# Interface mutations in a minibinder against a Brevibacillus TlpA reductase

The target is a TlpA family protein disulfide reductase from Brevibacillus, possibly a single domain of it. The site consists mostly of loops, with contributions from neighboring helices and strands.

Target sequence: MKKLLLAVLVLAGSGIAVWEKPQPSAPVVADVQKPEVGFVAPHFTLTGLDNQTYKVEGKRDKPLLLNFWASWCGPCRMEAPDLQKIYEKYGGQIDMYGVNVTSSDSPEAAQAFVQSYKLTFPIPMDVSGSVANRYLVQAFPTTYLIDAQGIVRKKIIGMIDAKTLELELRQLQKEEK

Starting minibinder: ELSEEELYDYAKQFFNNYKKNGGKDAFYFAFRKDGKFRPFYFDPKKFKDPKEFFDYFYKKYLQ

Folding the sequences together gives this model.
């Protein structure tokens, strides 16, 4: 970027100097969507098991926990009660989306899983698998923590316990003030 | 697709997180291969560390 604009306005005769704020010329890096810490979480819109629409599109009122899962995944089953406990305790302070990778599952199996573990957080359905692909999800479960500015703060591959997740959520909320 | 080094990093994180959470049962986990999520068998009792797990997993992954 070679455009240099220096504008200094000096009003003669009054002793008042008016300073114009310099314009930033650096490229904006924070606009890049990548499923990596420090980047804007990739945007998506999905229909949930409840037929409601769920979106990731930048700024939000609360931090978001995204969990990518399939009903036949053993560690997904083992962590489901802990995710539900965290949602019950922190659901007023965070959003939680349990993204079912439906391209590798089925709506029926996902519904049965949700009923069996009595999950009450939103379950967006990634029917095409395109959201899991944009998030470069390689294994189930995979969890992303996204702050209220829509920035990825953490990526967790594999099962996570409730205690560790609580610590990460508290840290995320503290950083938002 | 992921390099061998990247696959090791994923397998190591998966193994460590599972063991940390007190996991002891064998199960199928999902891992992406050839654009699809495929089930892979894991028995945590067979492996002492992430390297032993990765060596077993990588042989299965290449098949």
């Amino acid at each position: 970027m070679k455009k240099l604009l220096l504008a200094v306005l000096v009003l003669a005769g009054s002793g008042i100097a008016v300073w114009e704020k310099p314009q930033p010329s650096a490229p904006v890096v924070a606009d890049v969507q990548k499923p990596e810490v420090g980047f804007v979480a990739p945007h998506f819109t999905l229909t949930g098991l409840d037929n409601q629409t769920y979106k990731v599109e930048g700024k939000r009122d609360k931090p978001l926990l995204l969990n990518f899962w399939a009903s036949w995944c053993g560690p997904c089953r083992m962590e489901a009660p802990d995710l539900q406990k965290i949602y019950e305790k922190y659901g007023g302070q965070i959003d939680m989306y349990g993204v079912n990778v439906t391209s590798s599952d089925s709506p029926e199996a996902a519904q049965a899983f949700v009923q069996s573990y009595k999950l009450t957080f939103p379950i967006p359905m990634d029917v095409s698998g395109s959201v899991a692909n944009r998030y470069l999800v390689q294994a189930f479960p995979t969890t992303y923590l996204i702050d209220a500015q829509g920035i990825v703060r953490k990526k967790i591959i594999g099962m996570i316990d409730a205690k560790t997740l609580e610590l990460e959520l508290r840290q995320l909320q503290k950083e938002e003030k | 697709e992921l390099s061998e080094e990247e696959l090791y990093d994923y397998a190591k994180q998966f193994f460590n997180n599972y063991k940390k959470n007190g996991g002891k049962d064998a199960f199928y986990f999902a891992f992406r291969k050839d654009g699809k999520f495929r089930p892979f068998y894991f028995d945590p009792k067979k492996f002492k560390d992430p390297k032993e797990f990765f060596d077993y997993f990588y042989k299965k992954y290449l098949q």

All structures are modeled, and every statement about binding is a prediction drawn from those models, not a measurement. Each step mutates the template, meaning the best design so far. Binder positions run from 1 to 63, and all higher numbers belong to the target.

## The strands and the first helix

Step 1 applies A30F+F31W+F37L. Binder Ala30 lies against target Trp72 and Phe140, pairing with the latter's backbone. Phe31 touches Gln138 and Ala139, while Phe37 covers a broad patch including Val101, Val137 and Phe140. Predicted binding is weaker. The variant cannot be placed reliably, though crowding by the larger side chains at 30 and 31 is one possible cause.

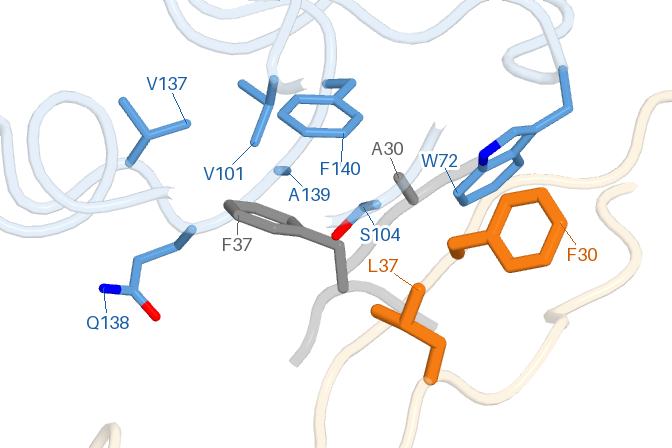
F37L and A30F overlaid on the earlier pose near target Trp72, Val101 and Phe140, with old side chains gray, new ones orange and target residues blue. These views use one predicted model apiece and draw its polar contacts as dashes; some don't hold up in repeat predictions, and the text doesn't count them.

Step 2, Y10I+N21Y, alters the first helix. Tyr10 contacts Gln138 and Ile157 and hydrogen-bonds to Lys155, while Asn21 bonds to the backbone of Met159 and Asp161. The pair is predicted to stabilize the complex and is carried forward. Ile10 retains the packing without the hydrogen bond. Tyr21 stays against Met159 and Asp161, reaches Met78 and bonds to Asp82, which may outweigh the bonds given up.

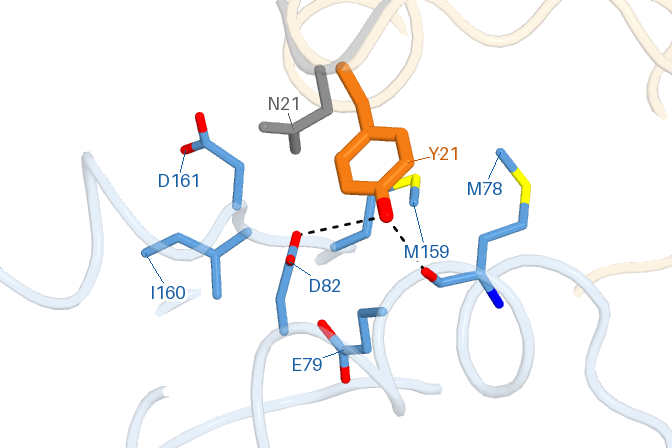
N21Y with target Met78, Asp82, Met159 and Asp161.

In step 3, I10S+F37T replaces the isoleucine on Gln138 and Ile157 and the ring on Val101, Val137, Gln138 and Phe140. This is predicted to impair binding. Ser10 bonds to Gln138, and Thr37 bonds to Ser104 while touching Trp72 and Phe140. These polar contacts probably fail to repay the loss of buried nonpolar surface.

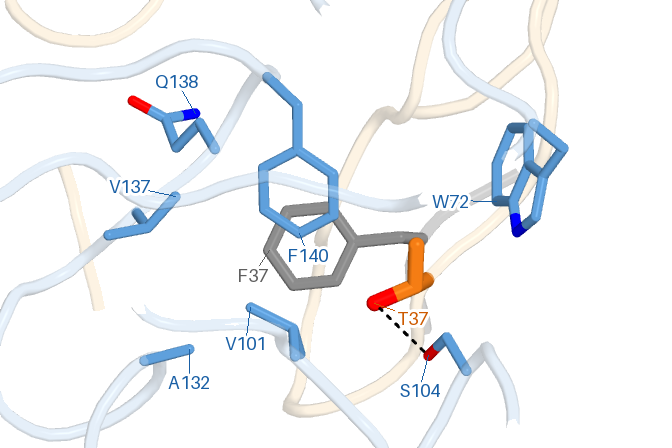
F37T with target Trp72, Val101, Ser104 and Phe140.

Step 4 makes K20Q+F27L+F37A. Lys20 grazes Thr164, Phe27 rests on Gly74, Pro75 and Met78, and Phe37 occupies its patch around Val137. The mutations are predicted to destabilize the complex. The binder shifts, leaving Gln20 without a steady partner, Leu27 on Pro75 alone and Ala37 with a backbone bond to Ser104. Removing two rings likely sacrifices too much packing.

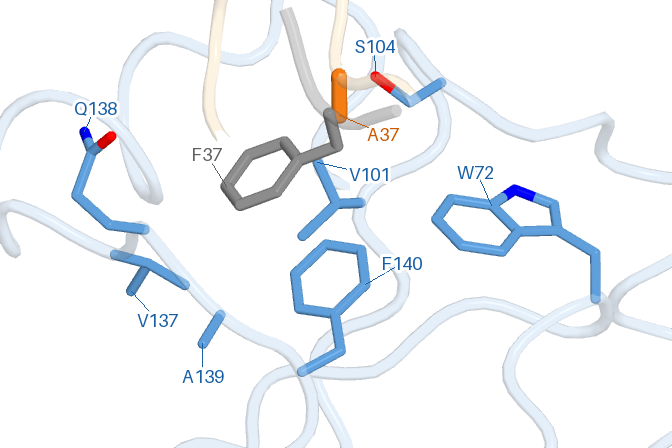
F37A with target Val101, Ser104, Val137 and Phe140.

## Around target Trp72 and Gly74

Step 5 introduces F14I+R32K+P39E. Phe14 touches Pro75 and Gly158, Arg32 bonds to Asn133 and the backbones of Val137 and Gln138, and Pro39 lies on Trp72. Predicted binding is stronger, and this variant becomes the template. Ile14 only brushes Ala139 and Ile157, Lys32 trades the Val137 bond for another to Gln138, and Glu39 adds a bond to the Gly74 backbone. The binder also shifts, bringing Asn17 to Gly158 and Met159 and Phe37 to Trp72, so the benefit may come from the overall fit.

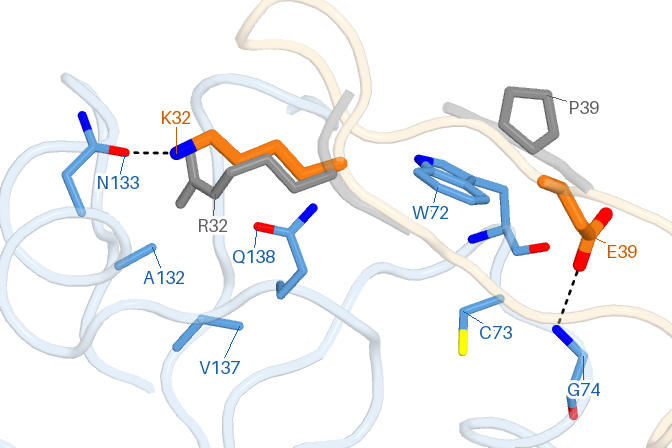
R32K and P39E with target Trp72, Gly74, Asn133 and Gln138.

Step 6 is D25N+R38L+E39P. Asp25 has no steady target contact, Arg38 grazes Trp72, and Glu39 engages Trp72 and Gly74. The set is predicted to improve binding and joins the template. Asn25 and Leu38 contact the target as little as their predecessors, the restored Pro39 keeps only Trp72, and Phe37 regains Val101. These small differences do not clearly explain the gain.

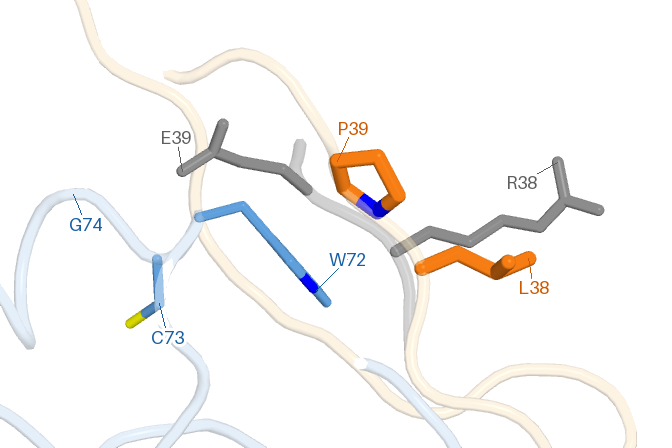
E39P and R38L with target Trp72, Cys73 and Gly74.

In step 7, Y28P+F31Y changes Tyr28, which pairs with the Gly74 backbone, and Phe31, which leans on Gln138. Predicted binding is much weaker. Pro28 keeps a backbone bond to Gly74, but Tyr31 hardly reaches Gln138, and Lys32 loses one bond to that residue. Proline may strain the strand, and the added hydroxyl may fit poorly.

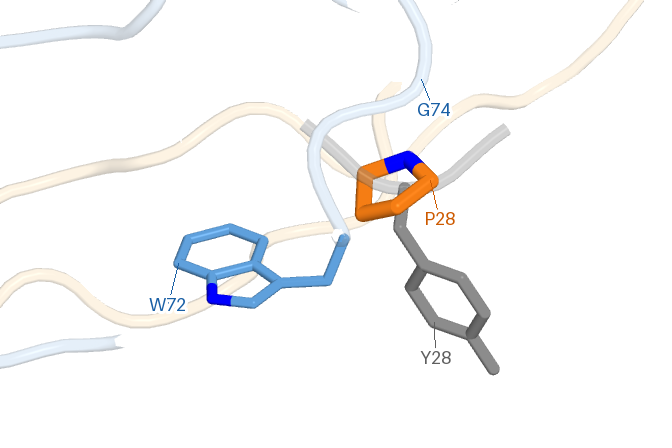
Y28P with target Trp72 and Gly74.

Step 8 combines F27H+A30S+P39A. Phe27 covers Pro75 and Met78, Ala30 sits against Trp72 and Phe140, and Pro39 touches Trp72. The combination is predicted to destabilize the complex greatly. Ser30 and Ala39 keep their packing partners, but His27 has none, and both the Tyr28–Gly74 backbone bond and the Phe29–Pro75 contact disappear. A more polar ring at 27 plausibly loosens this end of the strand.

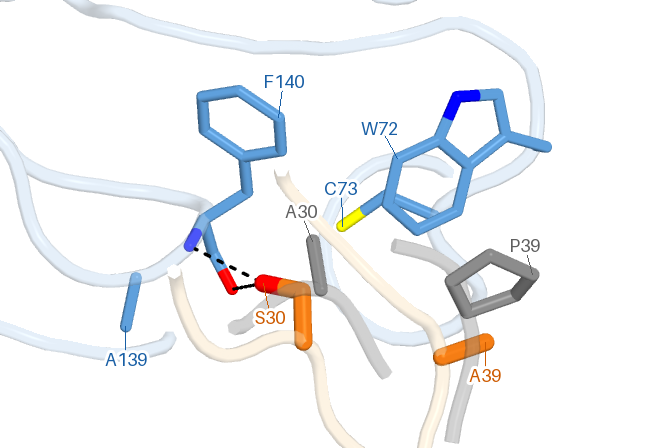
A30S and P39A with target Trp72, Ala139 and Phe140.

## Between target Gln138 and Trp72

Step 9, F15Y+F31Y, adds hydroxyls to Phe15, which has no steady target partner, and Phe31, which meets Gln138. This is predicted to impair binding severely. Tyr15 remains off the interface, Tyr31 only skims Gln138 and Ala139, and Lys32 again loses a bond to Gln138. The parallel with step 7 points toward Tyr31, although Tyr15 could disturb the binder's own fold.

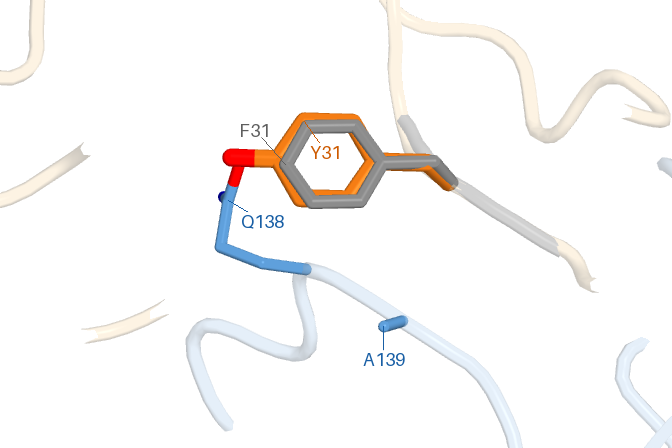
F31Y with target Gln138 and Ala139.

Step 10 applies F37N+L38W+P39L to the second strand. Phe37 spans Trp72, Val101, Val137, Gln138 and Phe140, while Pro39 and, marginally, Leu38 touch Trp72. Predicted binding is far weaker. No dependable pose emerges, but losing the ring at 37 is a likely contributor, as in earlier steps.

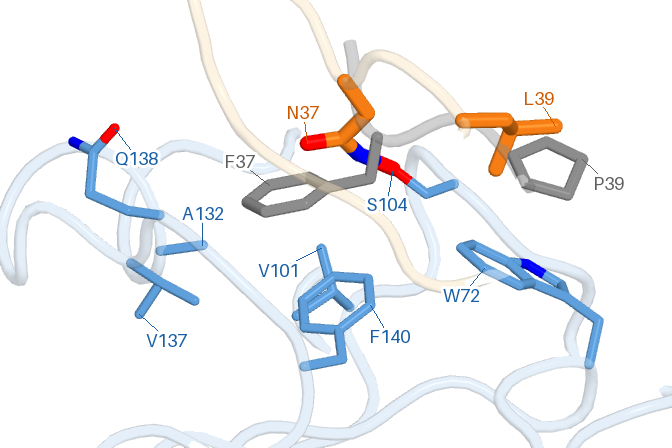
F37N and P39L with target Trp72, Val101, Val137 and Phe140.

Step 11 makes A26I+F31Y+P39E. Ala26 lies in a loop without steady target contact, Phe31 meets Gln138, and Pro39 meets Trp72. The trio is predicted to destabilize the complex substantially, and the binder's placement is uncertain. Because Glu39 was accommodated in step 5, suspicion falls more on Tyr31 or Ile26.

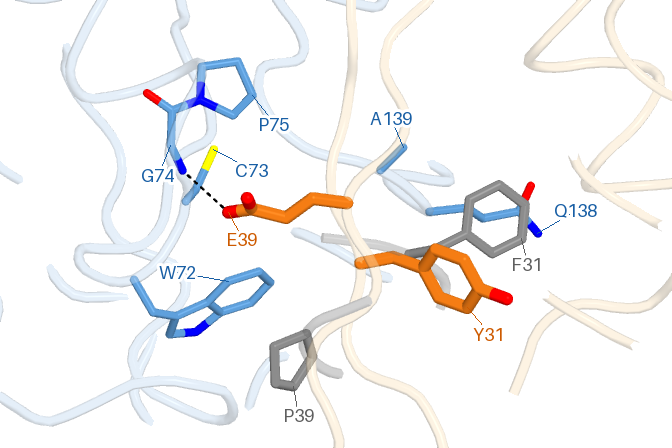
F31Y and P39E with target Trp72, Gly74, Pro75 and Gln138.

## The helix face and the strand edge

In step 12, I10E+Y28G+K51R replaces Ile10 on Gln138 and Ile157, Tyr28 beside Gly74, and Lys51, which is off the interface in the second helix. Much weaker binding is predicted. Glu10 forms a salt bridge with Lys155 and still touches Ile157, but Gly28 loses the backbone bond to Gly74, and Arg51 finds no partner. A more flexible strand and a charge beside nonpolar Ile157 may cost more than the salt bridge returns.

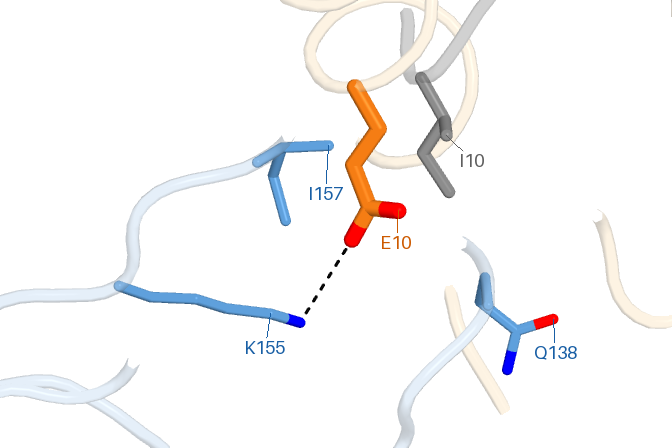
I10E with target Gln138, Lys155 and Ile157.

Step 13 introduces L2F+F29Y+K32E. Leu2 touches Gln138, Phe29 rests on Pro75, and Lys32 bonds to Asn133 and Gln138. These mutations are predicted to impair binding sharply. Phe2 makes only glancing contact, while Tyr29 stays on Pro75. Glu32 keeps the backbone pairing but loses Asn133 and the second Gln138 bond, which may account for part of the decline.

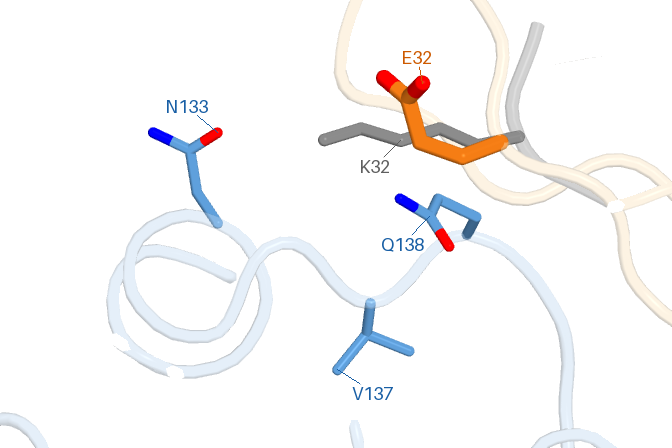
K32E with target Asn133, Val137 and Gln138.

Step 14, F31Y+P39E, revisits Phe31 on Gln138 and Pro39 on Trp72 while leaving Ala26 alone. Predicted binding is far weaker, with no reliable pose. Ile26 is therefore not needed for a loss like that in step 11. Tyr31 is common to four large losses and is the likeliest cause, though it is never tested alone.

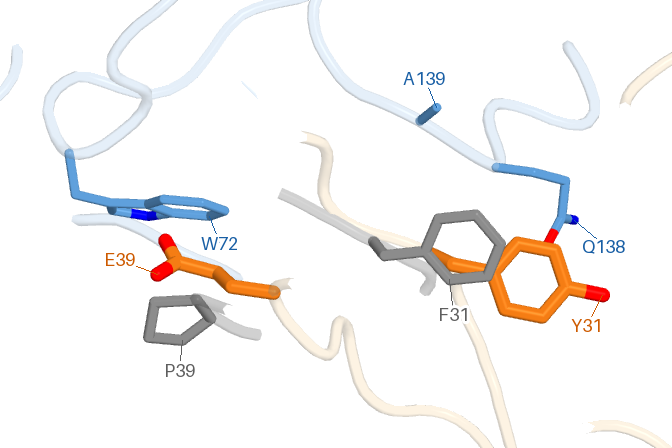
F31Y and P39E with target Trp72, Gln138 and Ala139.

Step 15 is L7K+Q13S+K32M. Leu7 and Gln13 lightly touch Gln138 and Ile157, respectively, and Lys32 bonds to Asn133 and Gln138. The changes are predicted to destabilize the complex greatly. The new contacts cannot be assigned, but methionine lacks lysine's hydrogen-bonding amine, and a charge at 7 might disrupt helix packing.

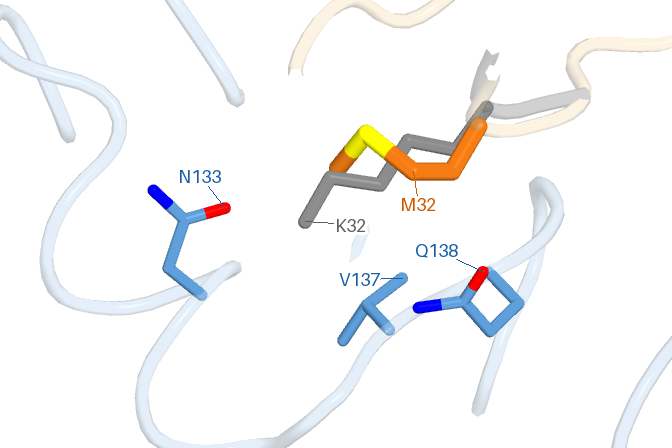
K32M with target Asn133, Val137 and Gln138.

Step 16 applies A30I+F37D+L38D. Ala30 and Phe37 both contact Trp72 and Phe140, and Leu38 brushes Trp72. Predicted binding is much weaker, and the model settles on no trustworthy arrangement. Isoleucine may crowd the paired backbones, while aspartate at 37 would face a largely nonpolar patch.

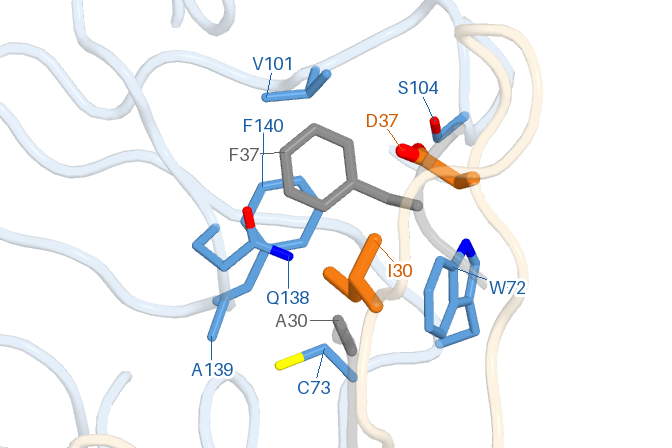
A30I and F37D overlaid on the earlier pose near target Trp72, Val101 and Phe140.

## What the target site favors

The best design is the template from step 6, which carries Y10I+F14I+N21Y+D25N+R32K+R38L. Its modeled interface is confident, and its predicted binding is far stronger than that of the starting design.

Final sequence: ELSEEELYDIAKQIFNNYKKYGGKNAFYFAFKKDGKFLPFYFDPKKFKDPKEFFDYFYKKYLQ

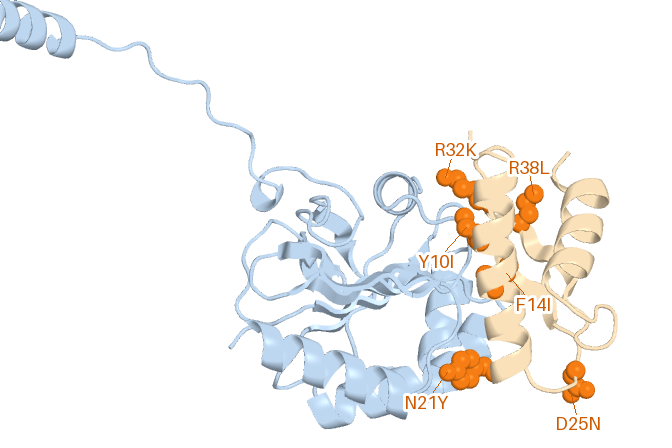
The final complex, with the target pale blue, the binder pale orange and side chains that differ from the start as orange spheres.

The predictions favor a binder strand whose backbone pairs with target Gly74, Phe140 and Gln138 through positions 28, 30 and 32. They prefer a small alanine at 30, a hydrogen-bond donor such as lysine at 32 for Asn133, and phenylalanine at 31. Nonpolar rings surround this pairing: Phe27 and Phe29 on Pro75, Pro39 on Trp72, and Phe37 across Trp72, Val101, Val137 and Phe140. On the helix, the favored arrangement puts isoleucine at 10 against Ile157, with Asn17, Tyr18 and Tyr21 around Met159.

The predictions disfavor smaller or polar residues at 27 and 37, bulk at 30, proline or glycine at 28, tyrosine at 31, glutamate or methionine at 32, and serine or glutamate at 10. Because the mutations come in groups, each preference is an inference. Overall, the models favor preserving backbone pairing and nonpolar packing over trading them for a new hydrogen bond or salt bridge.